# A nanobody against 3-dehydroquinate dehydratase

Let's begin with the starting design, a nanobody, and how it sat on its target, 3-dehydroquinate dehydratase from a Hydrogenedentes bacterium.

Starting nanobody: QVQLVESGGGLVQAGGSLRLSCAASGIEVSLWDIAWYRQDPGKQRALVARIDIYGSTKYDDSVKGRFTISRDNAKNTVHLQMNSLKPEDTAVYYCNAEVDYGIGKYWGQGTQVTVSS

Target: MIHIGQIALDGSPRIAVPFRDGNDPASIARAVELGMHIAELRIDQFANRGADHVLDEIAKFKGIPVLATIRSAAEGGNWADNDEIRFDLYKRILPHVDAVDIELSSKAIVSDVVSAAHAHGKPVVLSFHDFAKTPPLDALNAIARDARDAGADIAKVAAMCHSQDDVRALTRFTLDNAEEGVVVVGMGPIGVATRVLFPALGSLFTFAAYGEGTAPGQLQLEQMAEIFAEIYPN

Predicted starting complex, target first:
Amino acid sequence: MIHIGQIALDGSPRIAVPFRDGNDPASIARAVELGMHIAELRIDQFANRGADHVLDEIAKFKGIPVLATIRSAAEGGNWADNDEIRFDLYKRILPHVDAVDIELSSKAIVSDVVSAAHAHGKPVVLSFHDFAKTPPLDALNAIARDARDAGADIAKVAAMCHSQDDVRALTRFTLDNAEEGVVVVGMGPIGVATRVLFPALGSLFTFAAYGEGTAPGQLQLEQMAEIFAEIYPN
Amino acid sequence: QVQLVESGGGLVQAGGSLRLSCAASGIEVSLWDIAWYRQDPGKQRALVARIDIYGSTKYDDSVKGRFTISRDNAKNTVHLQMNSLKPEDTAVYYCNAEVDYGIGKYWGQGTQVTVSS
Repeated sequence: MIHIGQIALDGSPRIAVPFRDGNDPASIARAVELGMHIAELRIDQFANRGADHVLDEIAKFKGIPVLATIRSAAEGGNWADNDEIRFDLYKRILPHVDAVDIELSSKAIVSDVVSAAHAHGKPVVLSFHDFAKTPPLDALNAIARDARDAGADIAKVAAMCHSQDDVRALTRFTLDNAEEGVVVVGMGPIGVATRVLFPALGSLFTFAAYGEGTAPGQLQLEQMAEIFAEIYPN
Repeated sequence: QVQLVESGGGLVQAGGSLRLSCAASGIEVSLWDIAWYRQDPGKQRALVARIDIYGSTKYDDSVKGRFTISRDNAKNTVHLQMNSLKPEDTAVYYCNAEVDYGIGKYWGQGTQVTVSS
């Protein structure tokens, strides 16, 4: 059974919410009230990425499960450069977070991050993003296998959906890999259903937006929590 | 793999017009929020105009009525038509693409616009 902090990824639907730095503690508490289970800290998107500042921001989430992500620019994040500095930051934060995410494509440091996280007893998400399309099922399955072979506790796949055929491919992928720890997200307006349905298919958690700036094709935390209350009754 | 390439900048007299273009590869502009930002010397980048995936637009107050953002999905490009240019519009202009509240975020390298009096 995979745990992120105190939360077991036990088949109950779990909502992760991404955050930058500069969070107001009252806003964080409101997110928990609205149904957030996991805070994803997008450290690559922090205005200040110095280790002491990052640790101060992490401390605001005490008592809340934290997934820390330093996303590479190659996969749509803001970390453009030096993987040695990125790995040093992972090492500094690992004692203070409950899980980490690194891209399977970050070949220079992926093994080191996995080893460091496991040395702290923390699970690792190995992630893959295709912002242009949904790869065919065989390619998706190969990505999941490669993530598992690299030591992933969770393989995360996020892919842009252009048609219902893409949603069907992600559905099959989720079912085929549910027993081995996956998170699967269909991006874009056509992919919205994947964010609410795929927990039922074995995706270990899903993502909702929180705060200002509604983007079409995404669900705000409150909206997602309302849908979950209807389709996942307690 | 994702690339945004700006063009159309240059030197223009006050009161003149320029049309900036942002050519995208590796993404479809129809599925992303596309924006133009500008950076004045010694300042942070500031939003100029944004167009979302449904075609809804937003403009900074200083450019409303003078600038128009538009998207050509067939050519996978976004344009900024800049009319009635003022010396205050002098800046480096950047194309920006974002998806899913900035989960994926890309920038172009920028194009210089210089408005002389």

Every structure and binding outcome here came from computation rather than measurement. Residues are numbered sequentially along each chain, not by an antibody scheme.

In the binder's CDR1, Glu28, Leu31 and Trp32 rested against target His162, Met160 and Phe131, respectively. CDR2 lay over target Pro189 and Pro216. CDR3 stretched from target Arg195, which paired with binder Asp100, to target Gly76 and Phe131, which met binder Tyr106.

Each variant was made from the best design so far, which I'll call the baseline, and compared with it.

## Around the target's Phe131 and Pro216

We start with W32F/I53T/V99G. Binder Trp32 and Val99 had both leaned on target Phe131, and Ile53 on the two prolines. The variant ranked far lower than the baseline and was dropped. It could not be placed reliably on the target, so there were no new contacts to read. Shrinking three side chains may have removed too much hydrophobic surface, but no single edit can be blamed.

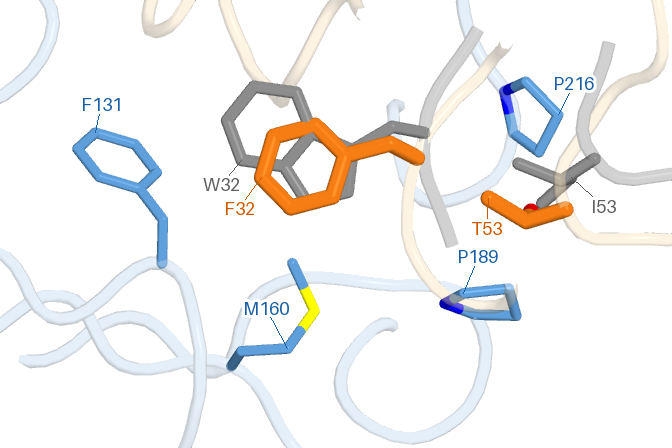
Binder edits I53T and W32F near target Phe131, Met160, Pro189 and Pro216, with old side chains gray, new ones orange and target residues blue. The close-ups each come from a single predicted structure, whose polar contacts are dashed; the text goes by what most predictions agree on, which may be fewer bonds.

Next came Y106F. The tyrosine had packed against target Gly76 and Phe131 and hydrogen-bonded to the Gly76 backbone. This variant scored above the baseline and replaced it. Phenylalanine kept the packing without that hydrogen bond, and binder Ile103 lost a backbone bond to target Arg42. The ring apparently mattered more than the hydroxyl, though the contacts don't explain the gain.

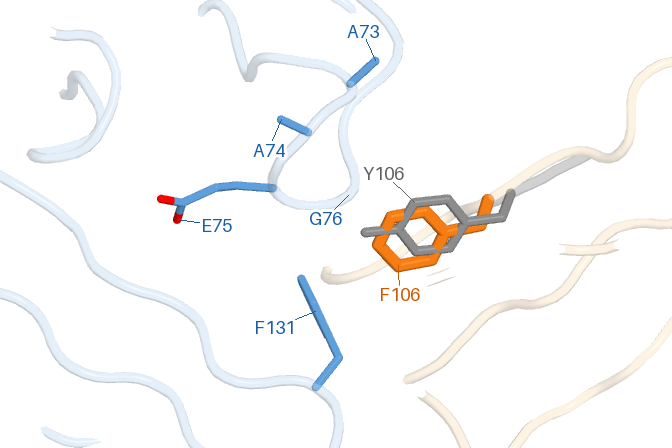
Y106F beside target Ala73, Ala74, Glu75, Gly76 and Phe131.

Now consider L31Y/I53V/F106V. Leu31 had touched target Met160 and His162, Ile53 the prolines, and Phe106 both Gly76 and Phe131. The combination ranked lower and was set aside. Tyr31 added a hydrogen bond to His162, and Val53 kept both prolines. Val106 held Gly76 but lost Phe131, which binder Val2 now touched. The missing ring was a plausible cause, although it wasn't isolated.

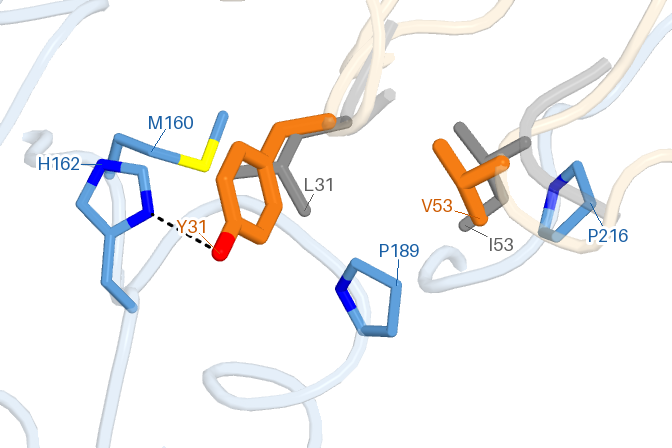
L31Y and I53V with target Met160, His162, Pro189 and Pro216.

F106L changed only that ring, which lay against target Gly76 and Phe131. It scored below the baseline, so Phe106 stayed. Leucine merely grazed Gly76, and binder Asp33 came off target Pro216. I would infer that being hydrophobic was not enough here: a flat aromatic face can cover both a glycine backbone and a neighbouring ring.

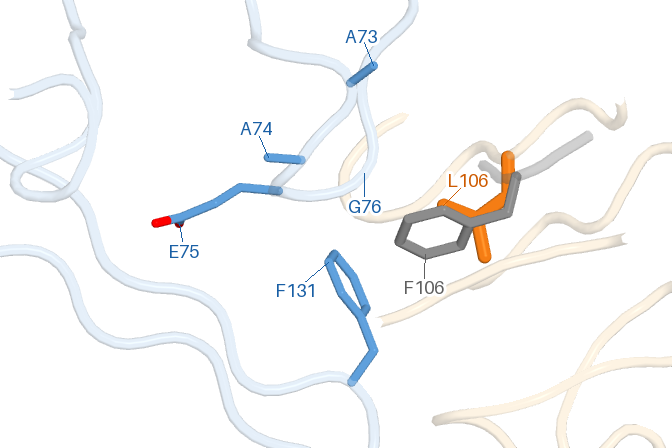
F106L alongside target Phe131 and the loop from Ala73 to Gly76.

## Around the target's Met187 and Met160

I103E replaced an isoleucine that had only brushed target Arg42, Glu75, Gly76, Phe131 and Met187. The variant ranked higher, and Glu103 was carried forward. The glutamate packed against Met187 and formed a salt bridge with target Lys156, while binder Asp100 gained a hydrogen bond to the backbone of target Gly188. An acid probably suited the basic residues nearby better than a loosely fitted hydrocarbon did.

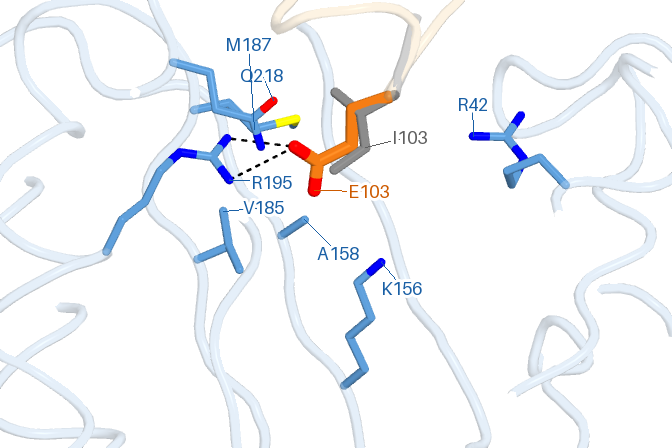
I103E among target Arg42, Lys156, Met187, Arg195 and Gln218.

Over in CDR1, we have I27F/L31V. Ile27 had been in faint contact with target Phe131, and Leu31 had rested on Met160. This pair scored below the baseline and went no further. Phe27 still only skimmed Phe131, while Val31 kept Met160 and added target Pro189. Those contacts offer no clear reason for the drop.

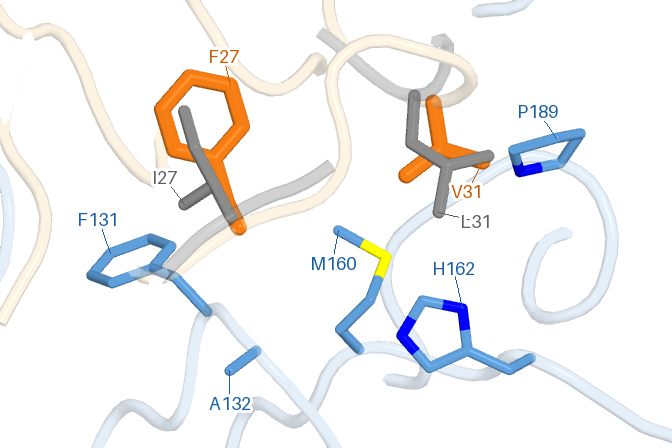
I27F and L31V near target Phe131, Ala132, Met160, His162 and Pro189.

## The target's Gln218 and Gly76 loops

Y54D/Y101G/K105Q involved both of these loops. Tyr54 had sat on target Pro216. Tyr101 had covered target Ala209, Gly213, Ala215 and Gln218, with hydrogen bonds to Gln220 and the Ala215 backbone. Lys105 had bonded backbone to backbone with target Gly76, its charge close to Arg20.

The variant ranked higher, and all three edits entered the baseline. Asp54 had no stable partner, Gly101 bonded through its backbone to Gln218, and Gln105 kept the Gly76 bond. Binder Glu98 gained a salt bridge with Arg20, and binder Asp100 gained contacts with target Gly217 and Gln218. Removing the repulsion near Arg20 may have helped, as may a more flexible CDR3, but we can't divide the credit.

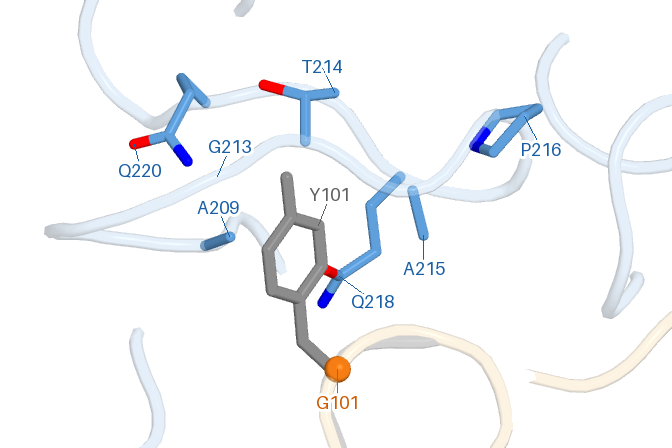
Y101G with target Ala209, Gly213, Ala215, Gln218 and Gln220.

Then came G26R/I27Y/G104R. All three original residues had lightly touched target Phe131, with Gly26 also near Ala132 and Gly104 near Gly76. The result scored far below the baseline, which stood. No trustworthy pose emerged, so any explanation is tentative. Arginine may have been too bulky where glycine fitted, or its charge may have been unwelcome near the target's basic residues.

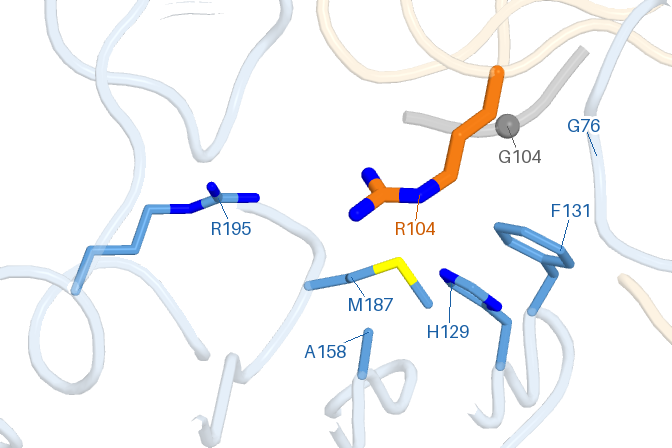
G104R amid target Gly76, His129, Phe131, Ala158, Met187 and Arg195.

## Around the target's His162, Pro189 and Arg195

Take L31W/D100L. Leu31 had contacted target Met160. Asp100 had packed against target Met187 and Gly217, hydrogen-bonded with Gly188 and Gln218, and formed a salt bridge with Arg195. The variant ranked about level with the baseline and was not kept.

Trp31 lay against target His162, Pro189 and Ile190. Leu100 met Gly188, Pro189, Gly217 and Gln218, with a backbone bond to Arg195. Meanwhile, binder Glu28, Ile53 and Glu98 lost their contacts with target His162, Pro216 and Arg20, respectively, so gains and losses may have cancelled.

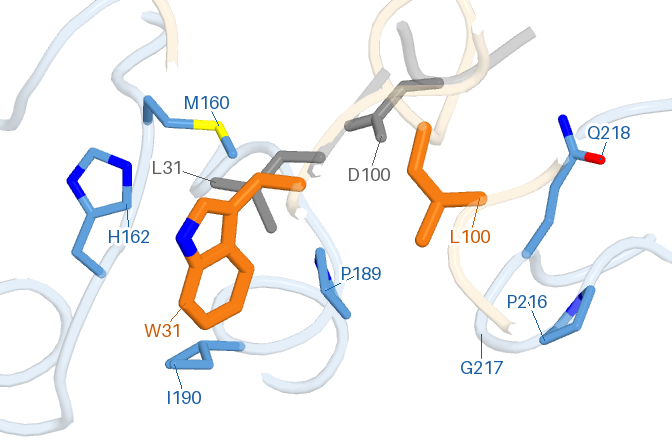
D100L and L31W with target Met160, His162, Pro189, Ile190, Gly217 and Gln218.

S30R altered a serine that had no consistent contact with the target. The ranking hardly moved, and Ser30 remained. Arginine only brushed target His162, which suggests that this position was too peripheral to contribute much.

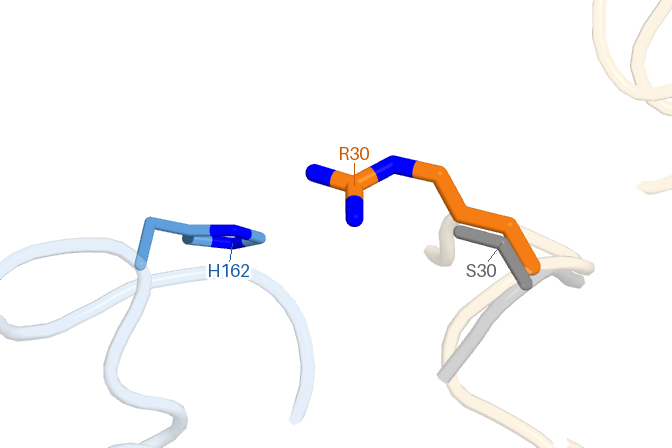
S30R next to target His162.

With G101H, a side chain returned where glycine had made a backbone hydrogen bond to target Gln218. It scored on a par with the baseline, and glycine was retained. Histidine packed against target Ala209, Ala215 and Gln218, but binder Asp100 lost its backbone bond to Gln218. A ring here seemed to bring contact without net benefit.

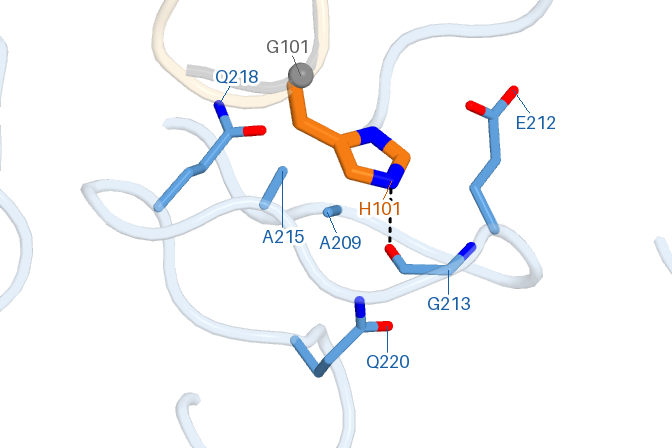
G101H near target Ala209, Glu212, Ala215, Gln218 and Gln220.

D33T/D100L changed two aspartates. Asp33 had lacked a steady partner, whereas Asp100 still held target Arg195, Met187, Gly188, Gly217 and Gln218. This pair ranked higher and became the baseline. Thr33 just reached target Ala215, and Leu100 settled against Gly188, Pro189, Gly217 and Gln218. Binder Trp32 took over target Met160 from Leu31, and binder Asp52 and Asp54 took over Pro216 from Ile53. Leucine plausibly suited this glycine and proline surface, though this variant alone couldn't separate the edits.

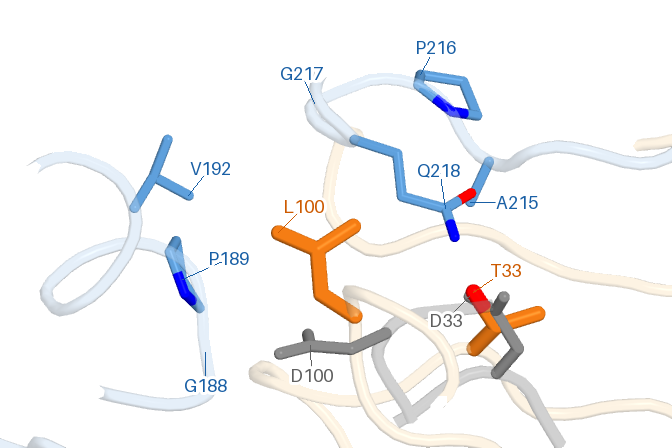
D100L and D33T with target Gly188, Pro189, Ala215, Pro216, Gly217 and Gln218.

L100D then restored the aspartate while keeping Thr33, removing the leucine from target Gly188, Pro189, Gly217 and Gln218. It scored below the baseline, so Leu100 stayed. Aspartate recovered its hydrogen bonds and the Arg195 salt bridge, but binder Asp52 and Asp54 left target Pro216, and binder Val99 left Met187.

This comparison did isolate leucine's advantage, at least alongside Thr33. Perhaps the aspartate's polar bonds didn't repay the cost of shedding water. Remember, though, that leucine gave no net gain when paired with Trp31.

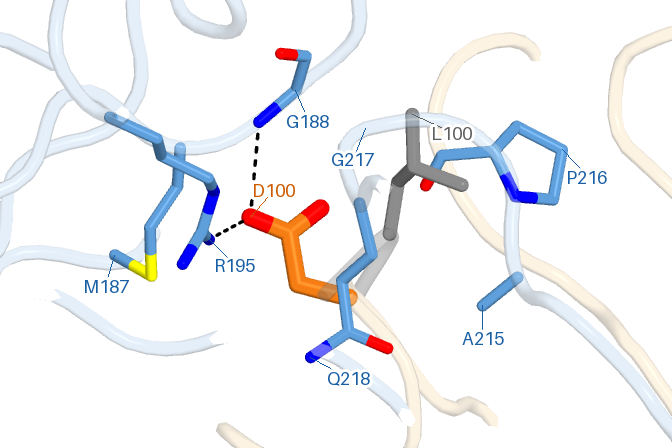
L100D among target Met187, Gly188, Arg195, Gly217 and Gln218.

Now take G102Y/E103W. Gly102 had grazed target Arg42 and Gln218. Glu103 had lain on Met187, and its salt bridge in this baseline went to Arg195. The variant ranked far lower and was discarded. Tyr102 took over Met187, while Trp103 lay against target Pro18, Phe19, Arg20, Arg42 and Glu212. Binder Leu100 lost Gly188 and Gly217. The two large rings probably displaced the loop, on top of costing the salt bridge.

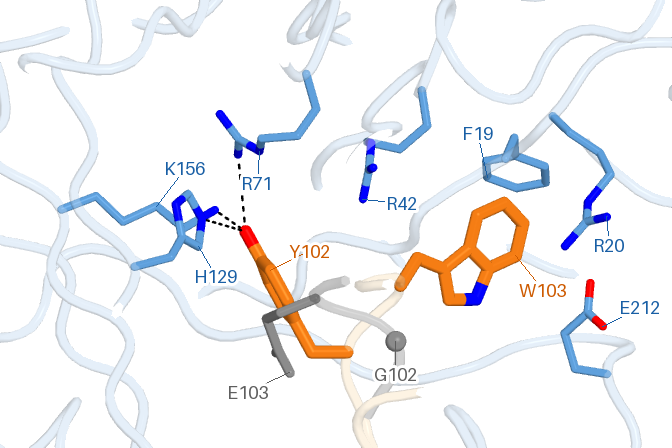
E103W and G102Y with target Phe19, Arg20, Arg42, Lys156 and Glu212.

## The whole interface

The best design overall carried D33T/Y54D/D100L/Y101G/I103E/K105Q/Y106F. It ranked far higher than the start, and its interface was predicted with confidence.

Final nanobody: QVQLVESGGGLVQAGGSLRLSCAASGIEVSLWTIAWYRQDPGKQRALVARIDIDGSTKYDDSVKGRFTISRDNAKNTVHLQMNSLKPEDTAVYYCNAEVLGGEGQFWGQGTQVTVSS

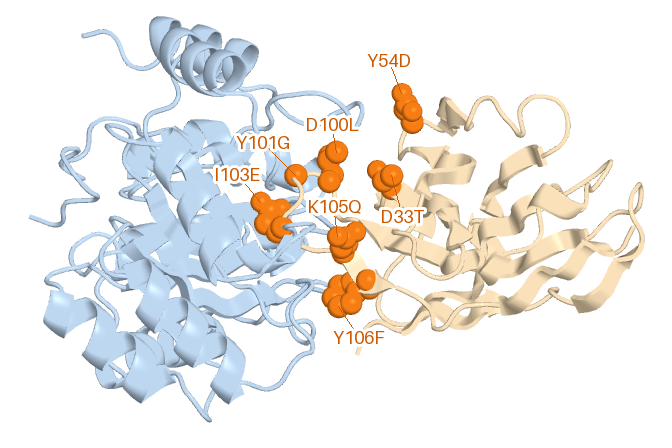
The final complex, with the target pale blue, the binder pale orange and side chains that differ from the start as orange spheres.

So what did this target want from a binder? The clearest evidence came from single edits in CDR3. The predictions favored phenylalanine at 106, against target Gly76 and Phe131, and glutamate at 103, on Met187 and within reach of Lys156 or Arg195. With Thr33 present, they favored leucine at 100, between the target's Gly188 and Gly217 loops.

Less directly, they favored neutral glutamine at 105, where lysine had approached target Arg20, and showed no need for a ring at 101. They also supported keeping binder Trp32 and Val99 on target Phe131, and binder Leu31 and Ile53 on Pro189.

They disfavored shrinking several hydrophobic contacts together, putting an aliphatic residue at 106, and combinations that placed bulky side chains at binder glycines 26, 102 or 104. An extra hydrogen bond or salt bridge did not guarantee stronger predicted binding, so each is best weighed against the packing around it.